# Designing a minibinder against a bacterial cupin

The target is a bacterial cupin type-2 domain-containing protein.

Target sequence: MEIEELKNSIFDIGEKNDAYAQYFIGQSYLKALSTKQILIFNVTFEPGCRNNWHIHKANKGGGQILICVAGKGWYQEWGKEAQLLQPGDVVNIPADVKHWHGATKDSWFSHLAIDVPGENKSTEWCEPVVEDYEKL

Starting binder sequence: DEVVVIDDEEMFAYLQMQAKELKDKLKELIEELDDDGGNNPALREKIQQILDQLEELAEFMAQFPI

Predicted structure:
Amino acid sequence: MEIEELKNSIFDIGEKNDAYAQYFIGQSYLKALSTKQILIFNVTFEPGCRNNWHIHKANKGGGQILICVAGKGWYQEWGKEAQLLQPGDVVNIPADVKHWHGATKDSWFSHLAIDVPGENKSTEWCEPVVEDYEKL
Amino acid sequence: DEVVVIDDEEMFAYLQMQAKELKDKLKELIEELDDDGGNNPALREKIQQILDQLEELAEFMAQFPI
């Protein structure tokens, strides 16, 4: 998918993701679509861009929902095979599961991120995804 | 009461607004430093203080899932 095809997405890609940059390899973009009742973001990754391994911790509830809206991406839980994401695919990420997501090597990737309600939520950022990404 | 209780969603929006304000001020100070030839210790100190504040904001923001 080329950047011009990404512009056909109905979702704003926002600004460079400076706040999270230390936890990503490559360039991503972030737009907060809703910050009222539930946090909803559009997160866009340049080809090769992905976040580190990380965990959305919660004592109750929590986790995250991803919806691919453009391009091609990967989602992988620790100890499992990576799953290819295409527009329309939905991932239900449980709380306390180590995972990562990002663009394929040759495509931009954009997904919605929906923050699932829960108690005592936090994010534990872990190591960069290098060798596991190289195999894809 | 003196304390405003802000839920997590409103907190993220507040942090974004604070980061934007600091980035705008940083841009102004960098331009001022460049106009002053780059050798102004007081301006460099102010710039560093803003960079430190931006880093702290990023740490808080990065707790929210994206």
């Amino acid at each position: 998918m080329e950047i011009e095809e990404l512009k056909n997405s109905i979702f704003d890609i926002g600004e460079k993701n400076d706040a999270y940059a230390q936890y990503f390899i490559g360039q991503s973009y972030l737009k907060a679509l809703s910050t009222k009742q539930i946090l909803i973001f559009n997160v866009t990754f340049e080809p090769g861009c992905r976040n580190n391994w990380h965990i959305h911790k919660a004592n109750k509830g929590g986790g995250q929902i991803l919806i691919c809206v453009a391009g091609k991406g990967w989602y992988q839980e620790w100890g499992k095979e990576a799953q290819l994401l295409q527009p329309g695919d939905v991932v239900n990420i449980p709380a306390d599961v180590k995972h990562w997501h990002g663009a394929t090597k040759d495509s931009w990737f954009s997904h919605l991120a929906i923050d699932v309600p829960g108690e005592n939520k936090s994010t534990e950022w872990c190591e960069p995804v290098v060798e596991d990404y190289e195999k894809l | 009461d003196e304390v405003v209780v802000i839920d997590d969603e409103e907190m993220f929006a507040y942090l974004q607004m604070q980061a934007k304000e600091l980035k705008d001020k940083l841009k102004e100070l960098i331009e001022e430093l460049d106009d002053d030839g780059g050798n102004n210790p007081a301006l460099r100190e102010k710039i560093q203080q803003i960079l430190d504040q931006l880093e702290e904001l990023a740490e808080f923001m990065a707790q929210f899932p994206i």

Every structure and every effect on binding described here is a computational prediction, not a measurement.

## The two helices and the start of the tail

The first variant changes M to F at position 61 and A to I at position 62, and is predicted to bind far more loosely than the starting design, our current lead. Both positions lie late in helix 2. Binder M61 rests on target A19, binder A62 fits against target Y20 and Y23, and their backbones hydrogen-bond to target Y20 and W125, respectively. The variant has no reliable bound structure. Bulkier side chains may prevent the close approach that those bonds need.

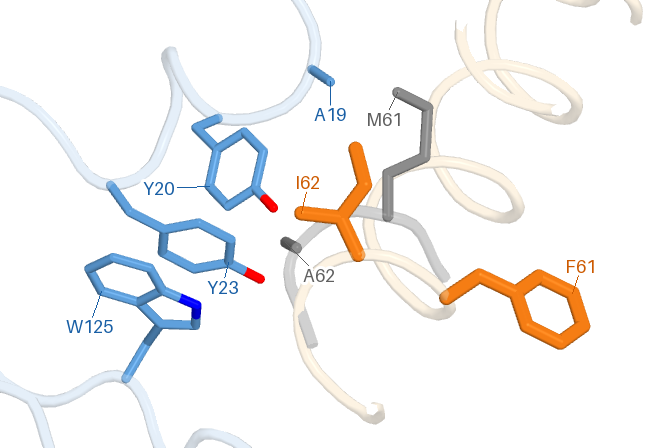
A to I at 62 and M to F at 61 on the lead's pose, with old side chains gray, new ones orange and target A19, Y20, Y23 and W125 blue. The close-ups each come from a single predicted structure, whose polar contacts are dashed; a bond that most other predictions lack is treated as absent in the text.

Introduced into the current lead, D to N at position 7 and F to L at position 12 produce a large loss in predicted binding. Binder D7, in a loop, has no consistent partner, whereas F12 in helix 1 lies against target L39 and F41. This variant cannot be placed with confidence. Leucine is hydrophobic but may be a poor replacement for a broad ring, although the two substitutions cannot be separated.

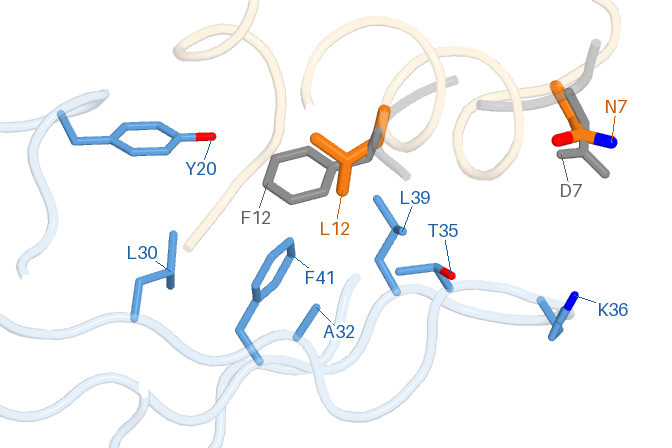
F to L at 12 and D to N at 7, with target Y20, L30, T35, L39 and F41.

The binder with E to A at position 10 and A to G at position 58 is predicted to underperform the current lead. Position 10 gives up only a faint contact with target T35. In helix 2, A58 sits on target A19, while glycine merely grazes target Q22 and Y23. Binder Q16 gains hydrogen bonds to target N17 and D18, but binder E9 loses its packing on target K36, Q37 and I38. Glycine may loosen the helix and let the binder shift.

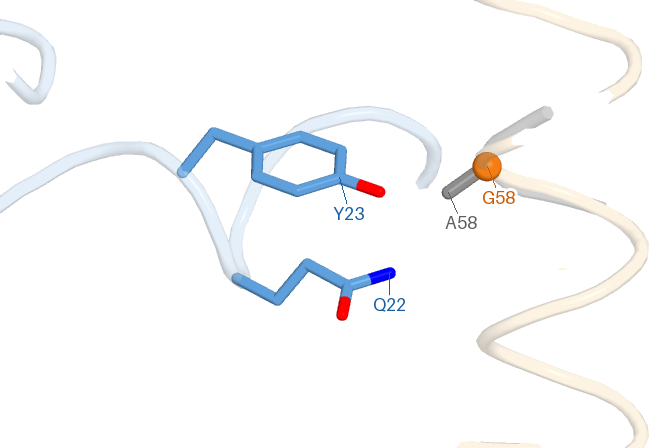
A to G at 58 near target Q22 and Y23, with the old binder laid onto the new pose.

With E to K at position 9 and F to Q at position 12, predicted affinity goes down sharply. Binder E9, early in helix 1, lies along the target loop from T35 to L39. Lysine reverses its charge, while glutamine offers a polar amide to the hydrophobic target L39 and F41. Either could be costly, and no dependable pose emerges to tell us more.

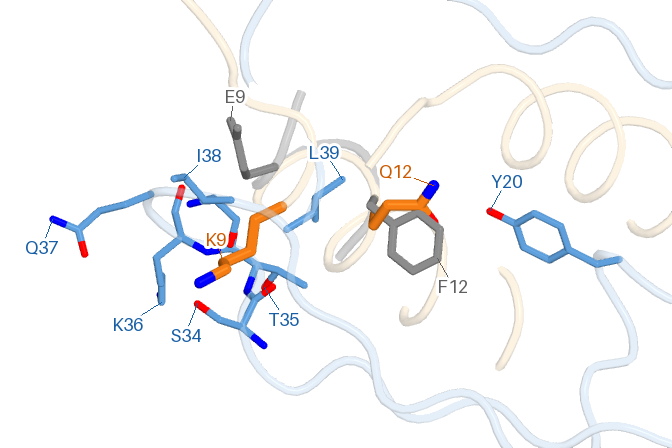
E to K at 9 and F to Q at 12 on the lead's pose, with target Y20 and S34 through L39.

Changing A to D at position 58 and F to R at position 64 gives a binder expected to be much weaker than the current lead. Binder F64, in the C-terminal tail, touches target L39 and hydrogen-bonds through its backbone to target Y20. The variant's placement is uncertain, but both substitutions put charges where nonpolar side chains pack, and stripping water from a charge is generally expensive.

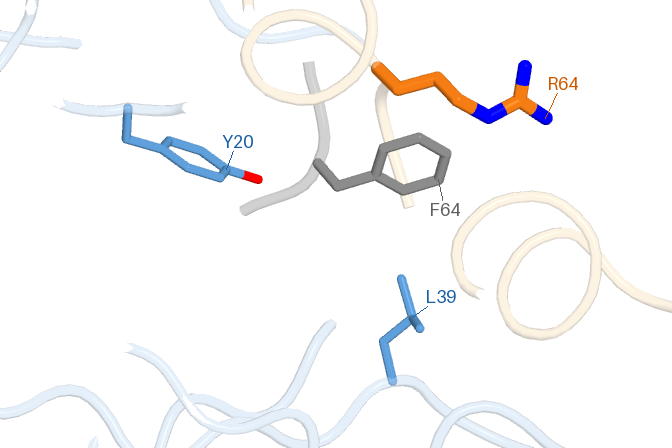
F to R at 64 on the lead's pose, with target Y20 and L39.

In the current lead, A to T at position 13 and F to D at position 64 produce a steep loss in computed binding. Binder A13 sits against target T35, and threonine is larger and less suited to a helix. Aspartate, meanwhile, is an unlikely partner for target L39. With no trustworthy model of this complex, both explanations remain inferences.

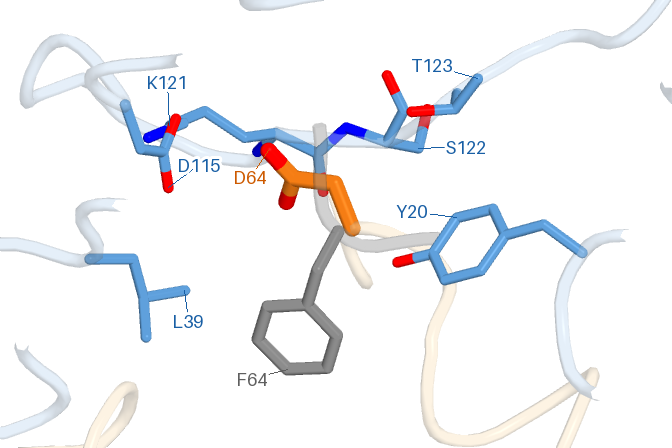
F to D at 64 on the lead's pose, with target Y20, L39, D115 and K121 through T123.

The binder with F to M at position 12 and Q to K at position 63 falls far short of the current lead in predicted binding. Flexible methionine replaces the ring on target L39 and F41. Lysine replaces the last residue of helix 2, which hydrogen-bonds with target T123. The new contacts cannot be established, so the loss could arise at either site.

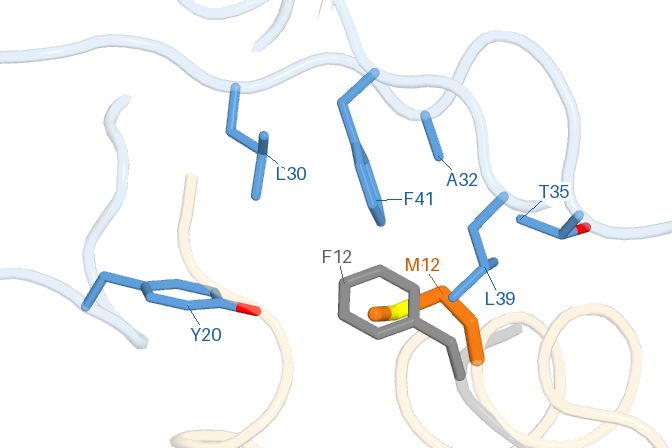
F to M at 12 on the lead's pose, with target Y20, L30, A32, T35, L39 and F41.

## The target's D18–Y20 helix and the tail pocket

With A to F at position 19 and E to R at position 55, predicted affinity goes up. Binder A19, in helix 1, makes no lasting contact, but phenylalanine reaches target D18 and A19. Position 55, in helix 2, has no steady partner before or after, while nearby binder E59 gains hydrogen bonds to target Q22 and Y23. The ring plausibly fills unused space, though arginine may help indirectly. This variant becomes the current lead.

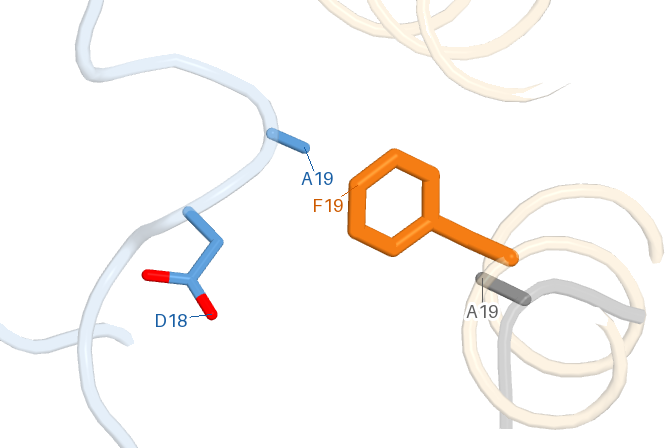
A to F at binder position 19, with target D18 and A19.

The variant with P to Y at position 65 and I to Y at position 66 is predicted to be far looser than the current lead. Binder P65 nestles against target H56, Q64 and D115. Binder I66 sits among target Y20, F24, L30 and F41, with its backbone hydrogen-bonded to target Q64. No convincing pose is found for the variant, perhaps because two tyrosines overfill this pocket.

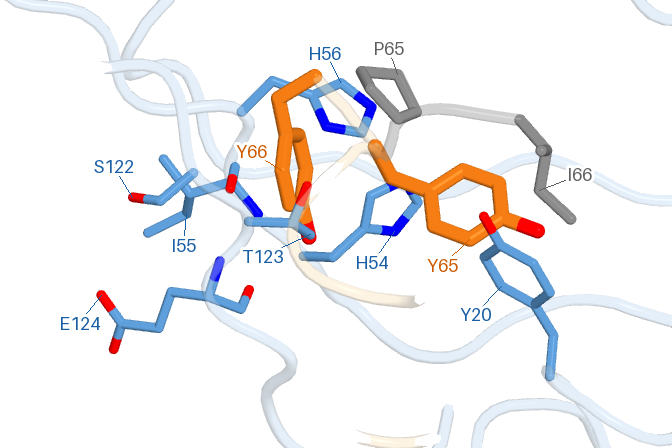
I to Y at 66 and P to Y at 65 on the lead's pose, with target Y20, H54 through H56 and S122 through E124.

## The target's T35–L39 loop

Introduced into the current lead, E to D at position 9 and E to F at position 59 produce essentially no net change in predicted binding. The shorter aspartate keeps only K36 and Q37 of the target loop. Phenylalanine gives up the hydrogen bonds to target Q22 and Y23 and just brushes the latter. The contacts do not explain why these losses are tolerated. Neither substitution is kept.

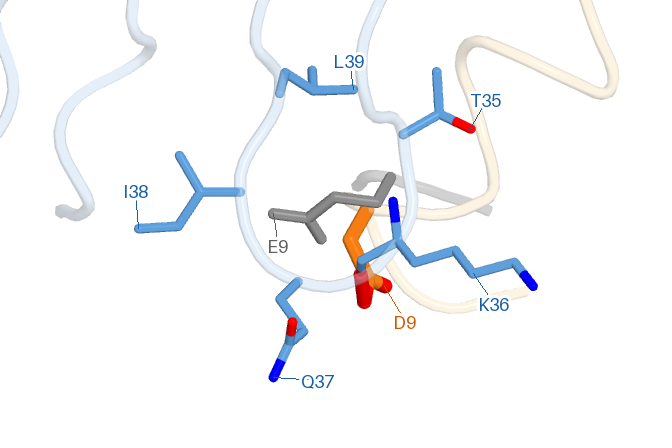
E to D at 9, with target T35 through L39.

The binder with F to Y at position 12 and A to R at position 62 is expected to underperform the current lead. Tyrosine keeps target L39 and F41 and adds T35. Arginine retains target Y23 and the backbone bond to W125 but loses Y20. Binder P65 gains a hydrogen bond, yet binder E59 and Q63 lose some, and binder E9 approaches the like-charged target D115. The extra bulk may shift the whole interface.

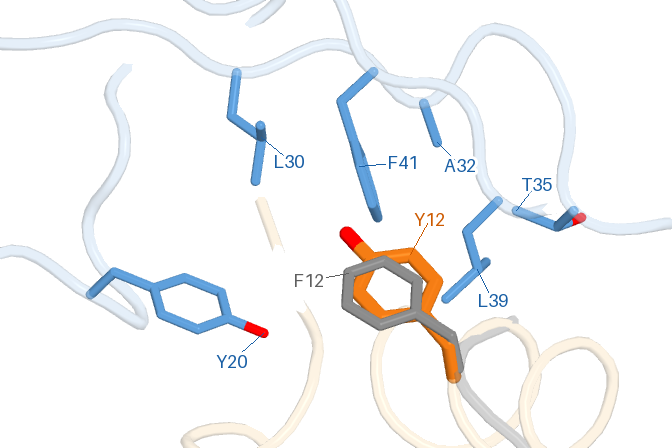
F to Y at 12, with target Y20, L30, A32, T35, L39 and F41.

For E to Y at position 9 with M to V at position 61, predicted affinity goes down. Tyrosine covers the same target loop residues as glutamate, and valine keeps methionine's contacts while adding packing on target Y20. However, binder E59 loses its bonds to target Q22 and Y23. Valine branches close to the backbone and may disturb helix 2, but its effect is not isolated.

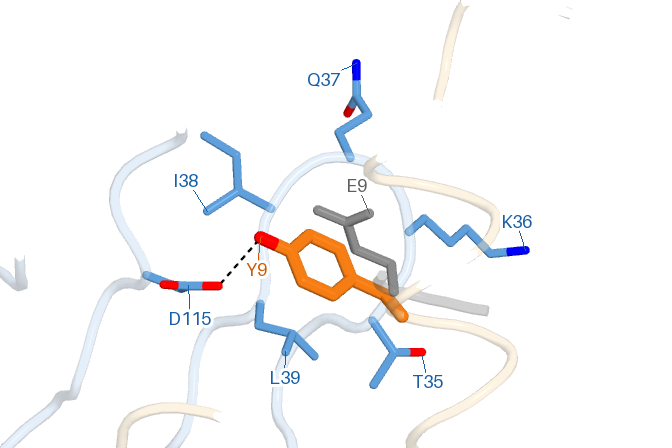
E to Y at 9, with target T35 through L39 and D115.

Changing E to P at position 9 and L to K at position 26 gives a binder predicted to be tighter than the current lead. Proline keeps the loop contacts except target Q37, and neighbouring binder E10 gains a backbone-to-backbone hydrogen bond with target T35 and a salt bridge with target K36. Position 26, further along helix 1, has no stable contact in either form. Proline often suits a helix's first turn and may hold E10 in place. Both substitutions pass into the current lead.

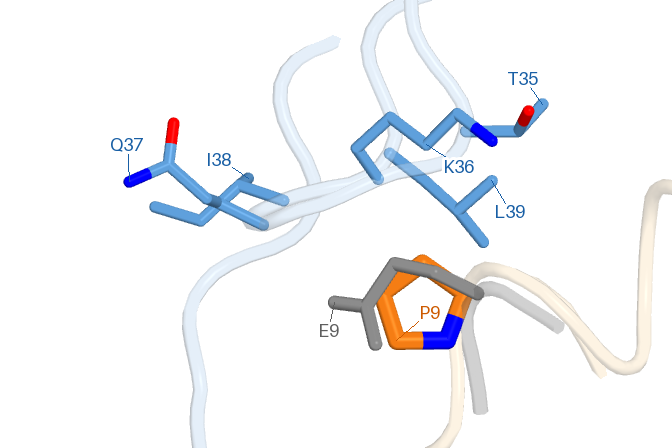
E to P at 9, with target T35 through L39.

## The binder's tail and the helix ends

In the current lead, E to D at position 59 and P to S at position 65 produce a loss in modelled binding. Aspartate only skims target Q22 and Y23, without glutamate's hydrogen bonds. Serine touches and hydrogen-bonds to target H56 but no longer packs against target Q64 and D115. Binder Q63 gains a backbone bond with target T123, while binder A62 leaves target Y20. The new bonds apparently do not repay what is lost.

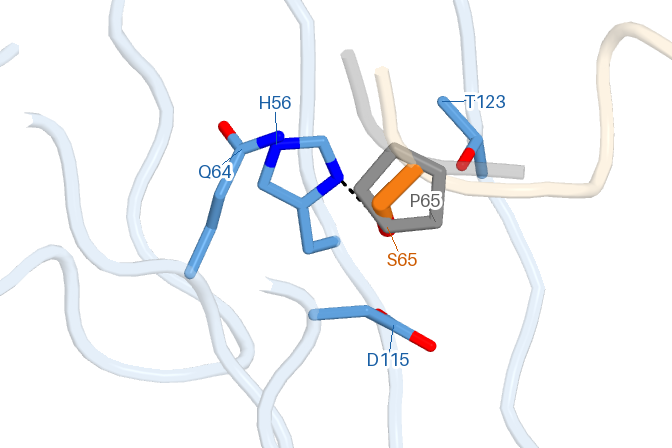
P to S at 65, with target H56, Q64, D115 and T123.

The binder with P to A at position 9 and F to L at position 64 is predicted to trail the current lead by a wide margin. Alanine loses target I38, and leucine keeps the backbone bond to target Y20 but misses L39. Binder E10 and A13 lose their hold on the target loop, and binder D8 nears target D115, another negative charge. Both substitutions may weaken the grip on the same loop.

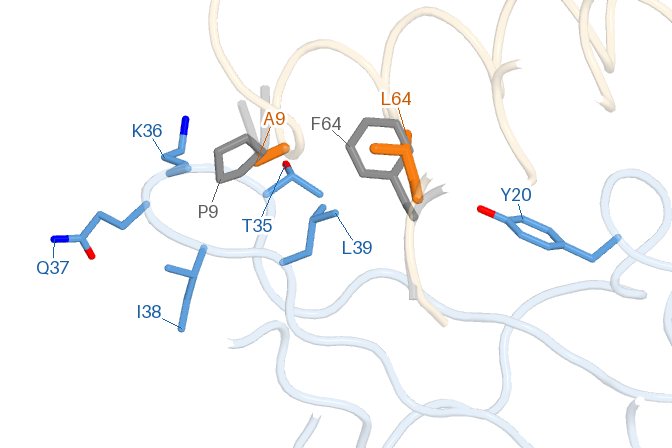
P to A at 9 and F to L at 64, with target Y20 and T35 through L39.

With D to S at position 7 and P to L at position 9, predicted affinity drops. Serine loses only a glancing contact with target G118. Leucine covers the target loop, including Q37, yet binder E10 loses its hydrogen bond and salt bridge, and binder A13 leaves target T35. The alanine variant shows the same losses, suggesting that proline's value lies in shaping the backbone.

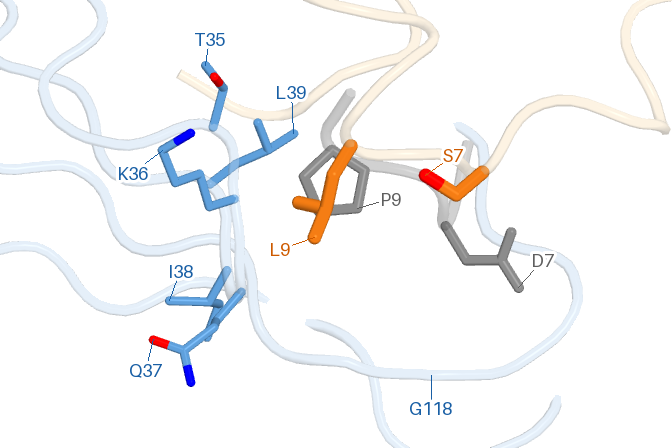
P to L at 9 and D to S at 7, with target T35 through L39 and G118.

The variant with K to Q at position 46 and P to S at position 65 is expected to bind more loosely than the current lead. Position 46, in helix 2, has no regular partner either way. Serine again trades packing for a hydrogen bond to target H56. Binder M61 and Q63 gain contacts, but binder A62 and F64 lose theirs with target Y20. Since both serine variants decline, the missing proline is the likelier cause.

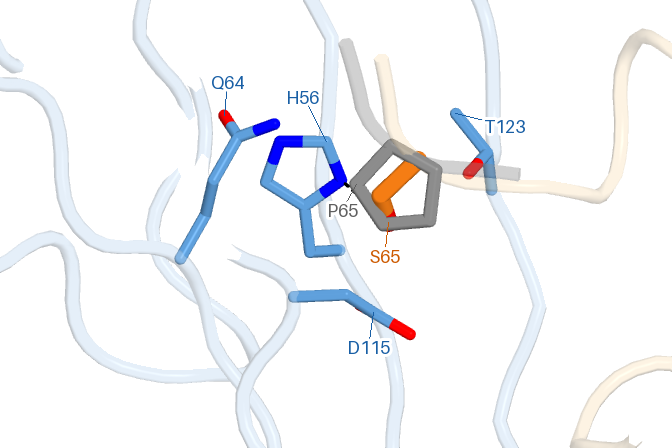
P to S at 65, shown beside target H56, Q64, D115 and T123.

Introduced into the current lead, E to D at position 59 and A to G at position 62 leave predicted binding about the same. Aspartate keeps a hydrogen bond to target Q22 but not Y23. Glycine loses alanine's packing on target Y20 and Y23 while preserving the backbone bond to target W125, so close approach may matter more here than the methyl group. The current lead stays unchanged.

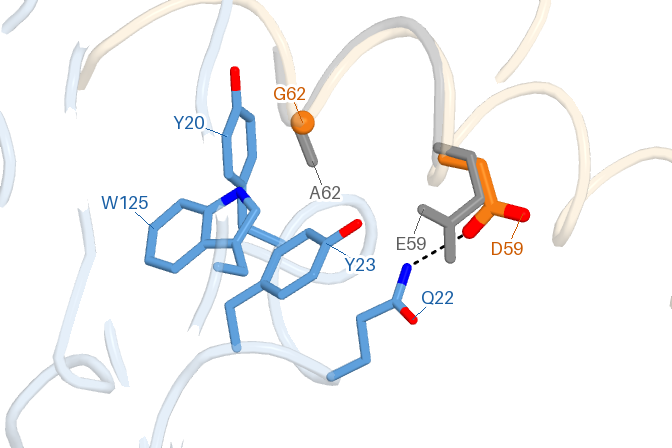
A to G at 62 and E to D at 59, with target Y20, Q22, Y23 and W125.

## The interface as a whole

The best design carries E to P at position 9, A to F at position 19, L to K at position 26 and E to R at position 55. It is predicted to bind far better than the starting design, with a confidently modelled interface.

Final binder sequence: DEVVVIDDPEMFAYLQMQFKELKDKKKELIEELDDDGGNNPALREKIQQILDQLRELAEFMAQFPI

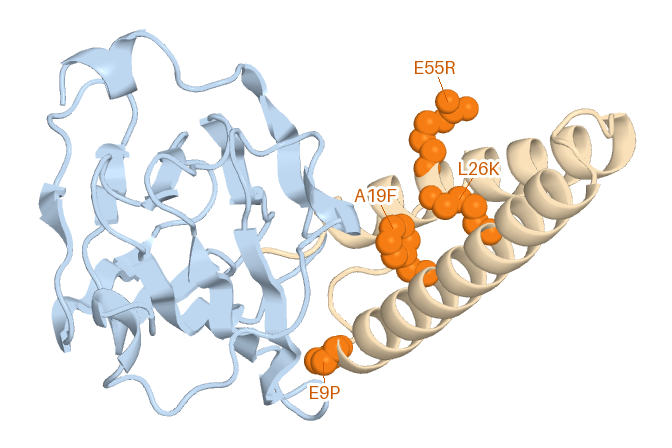
The final complex, with the target pale blue, the binder pale orange and side chains that differ from the start as orange spheres.

Along binder helix 1, the predictions favor proline at 9 beside glutamate at 10, which engages target T35 and K36. They favor phenylalanine at 12 against target Y20, L39 and F41, and a ring at 19 over target D18 and A19, near the salt bridge from binder K23 to target D18.

On helix 2, they favor alanine at 58, methionine at 61, a small residue at 62 and glutamine at 63, with backbone bonds to target Y20, W125 and T123. Position 59 appears more forgiving. In the tail, they favor nonpolar residues of the original shapes: F64, P65 and I66.

Because substitutions come in pairs, each preference is an inference. The designs predicted to bind best avoid charges at 58 and 64, bulk at 62, 65 and 66, and the loss of the rings at 12, 64 and 65.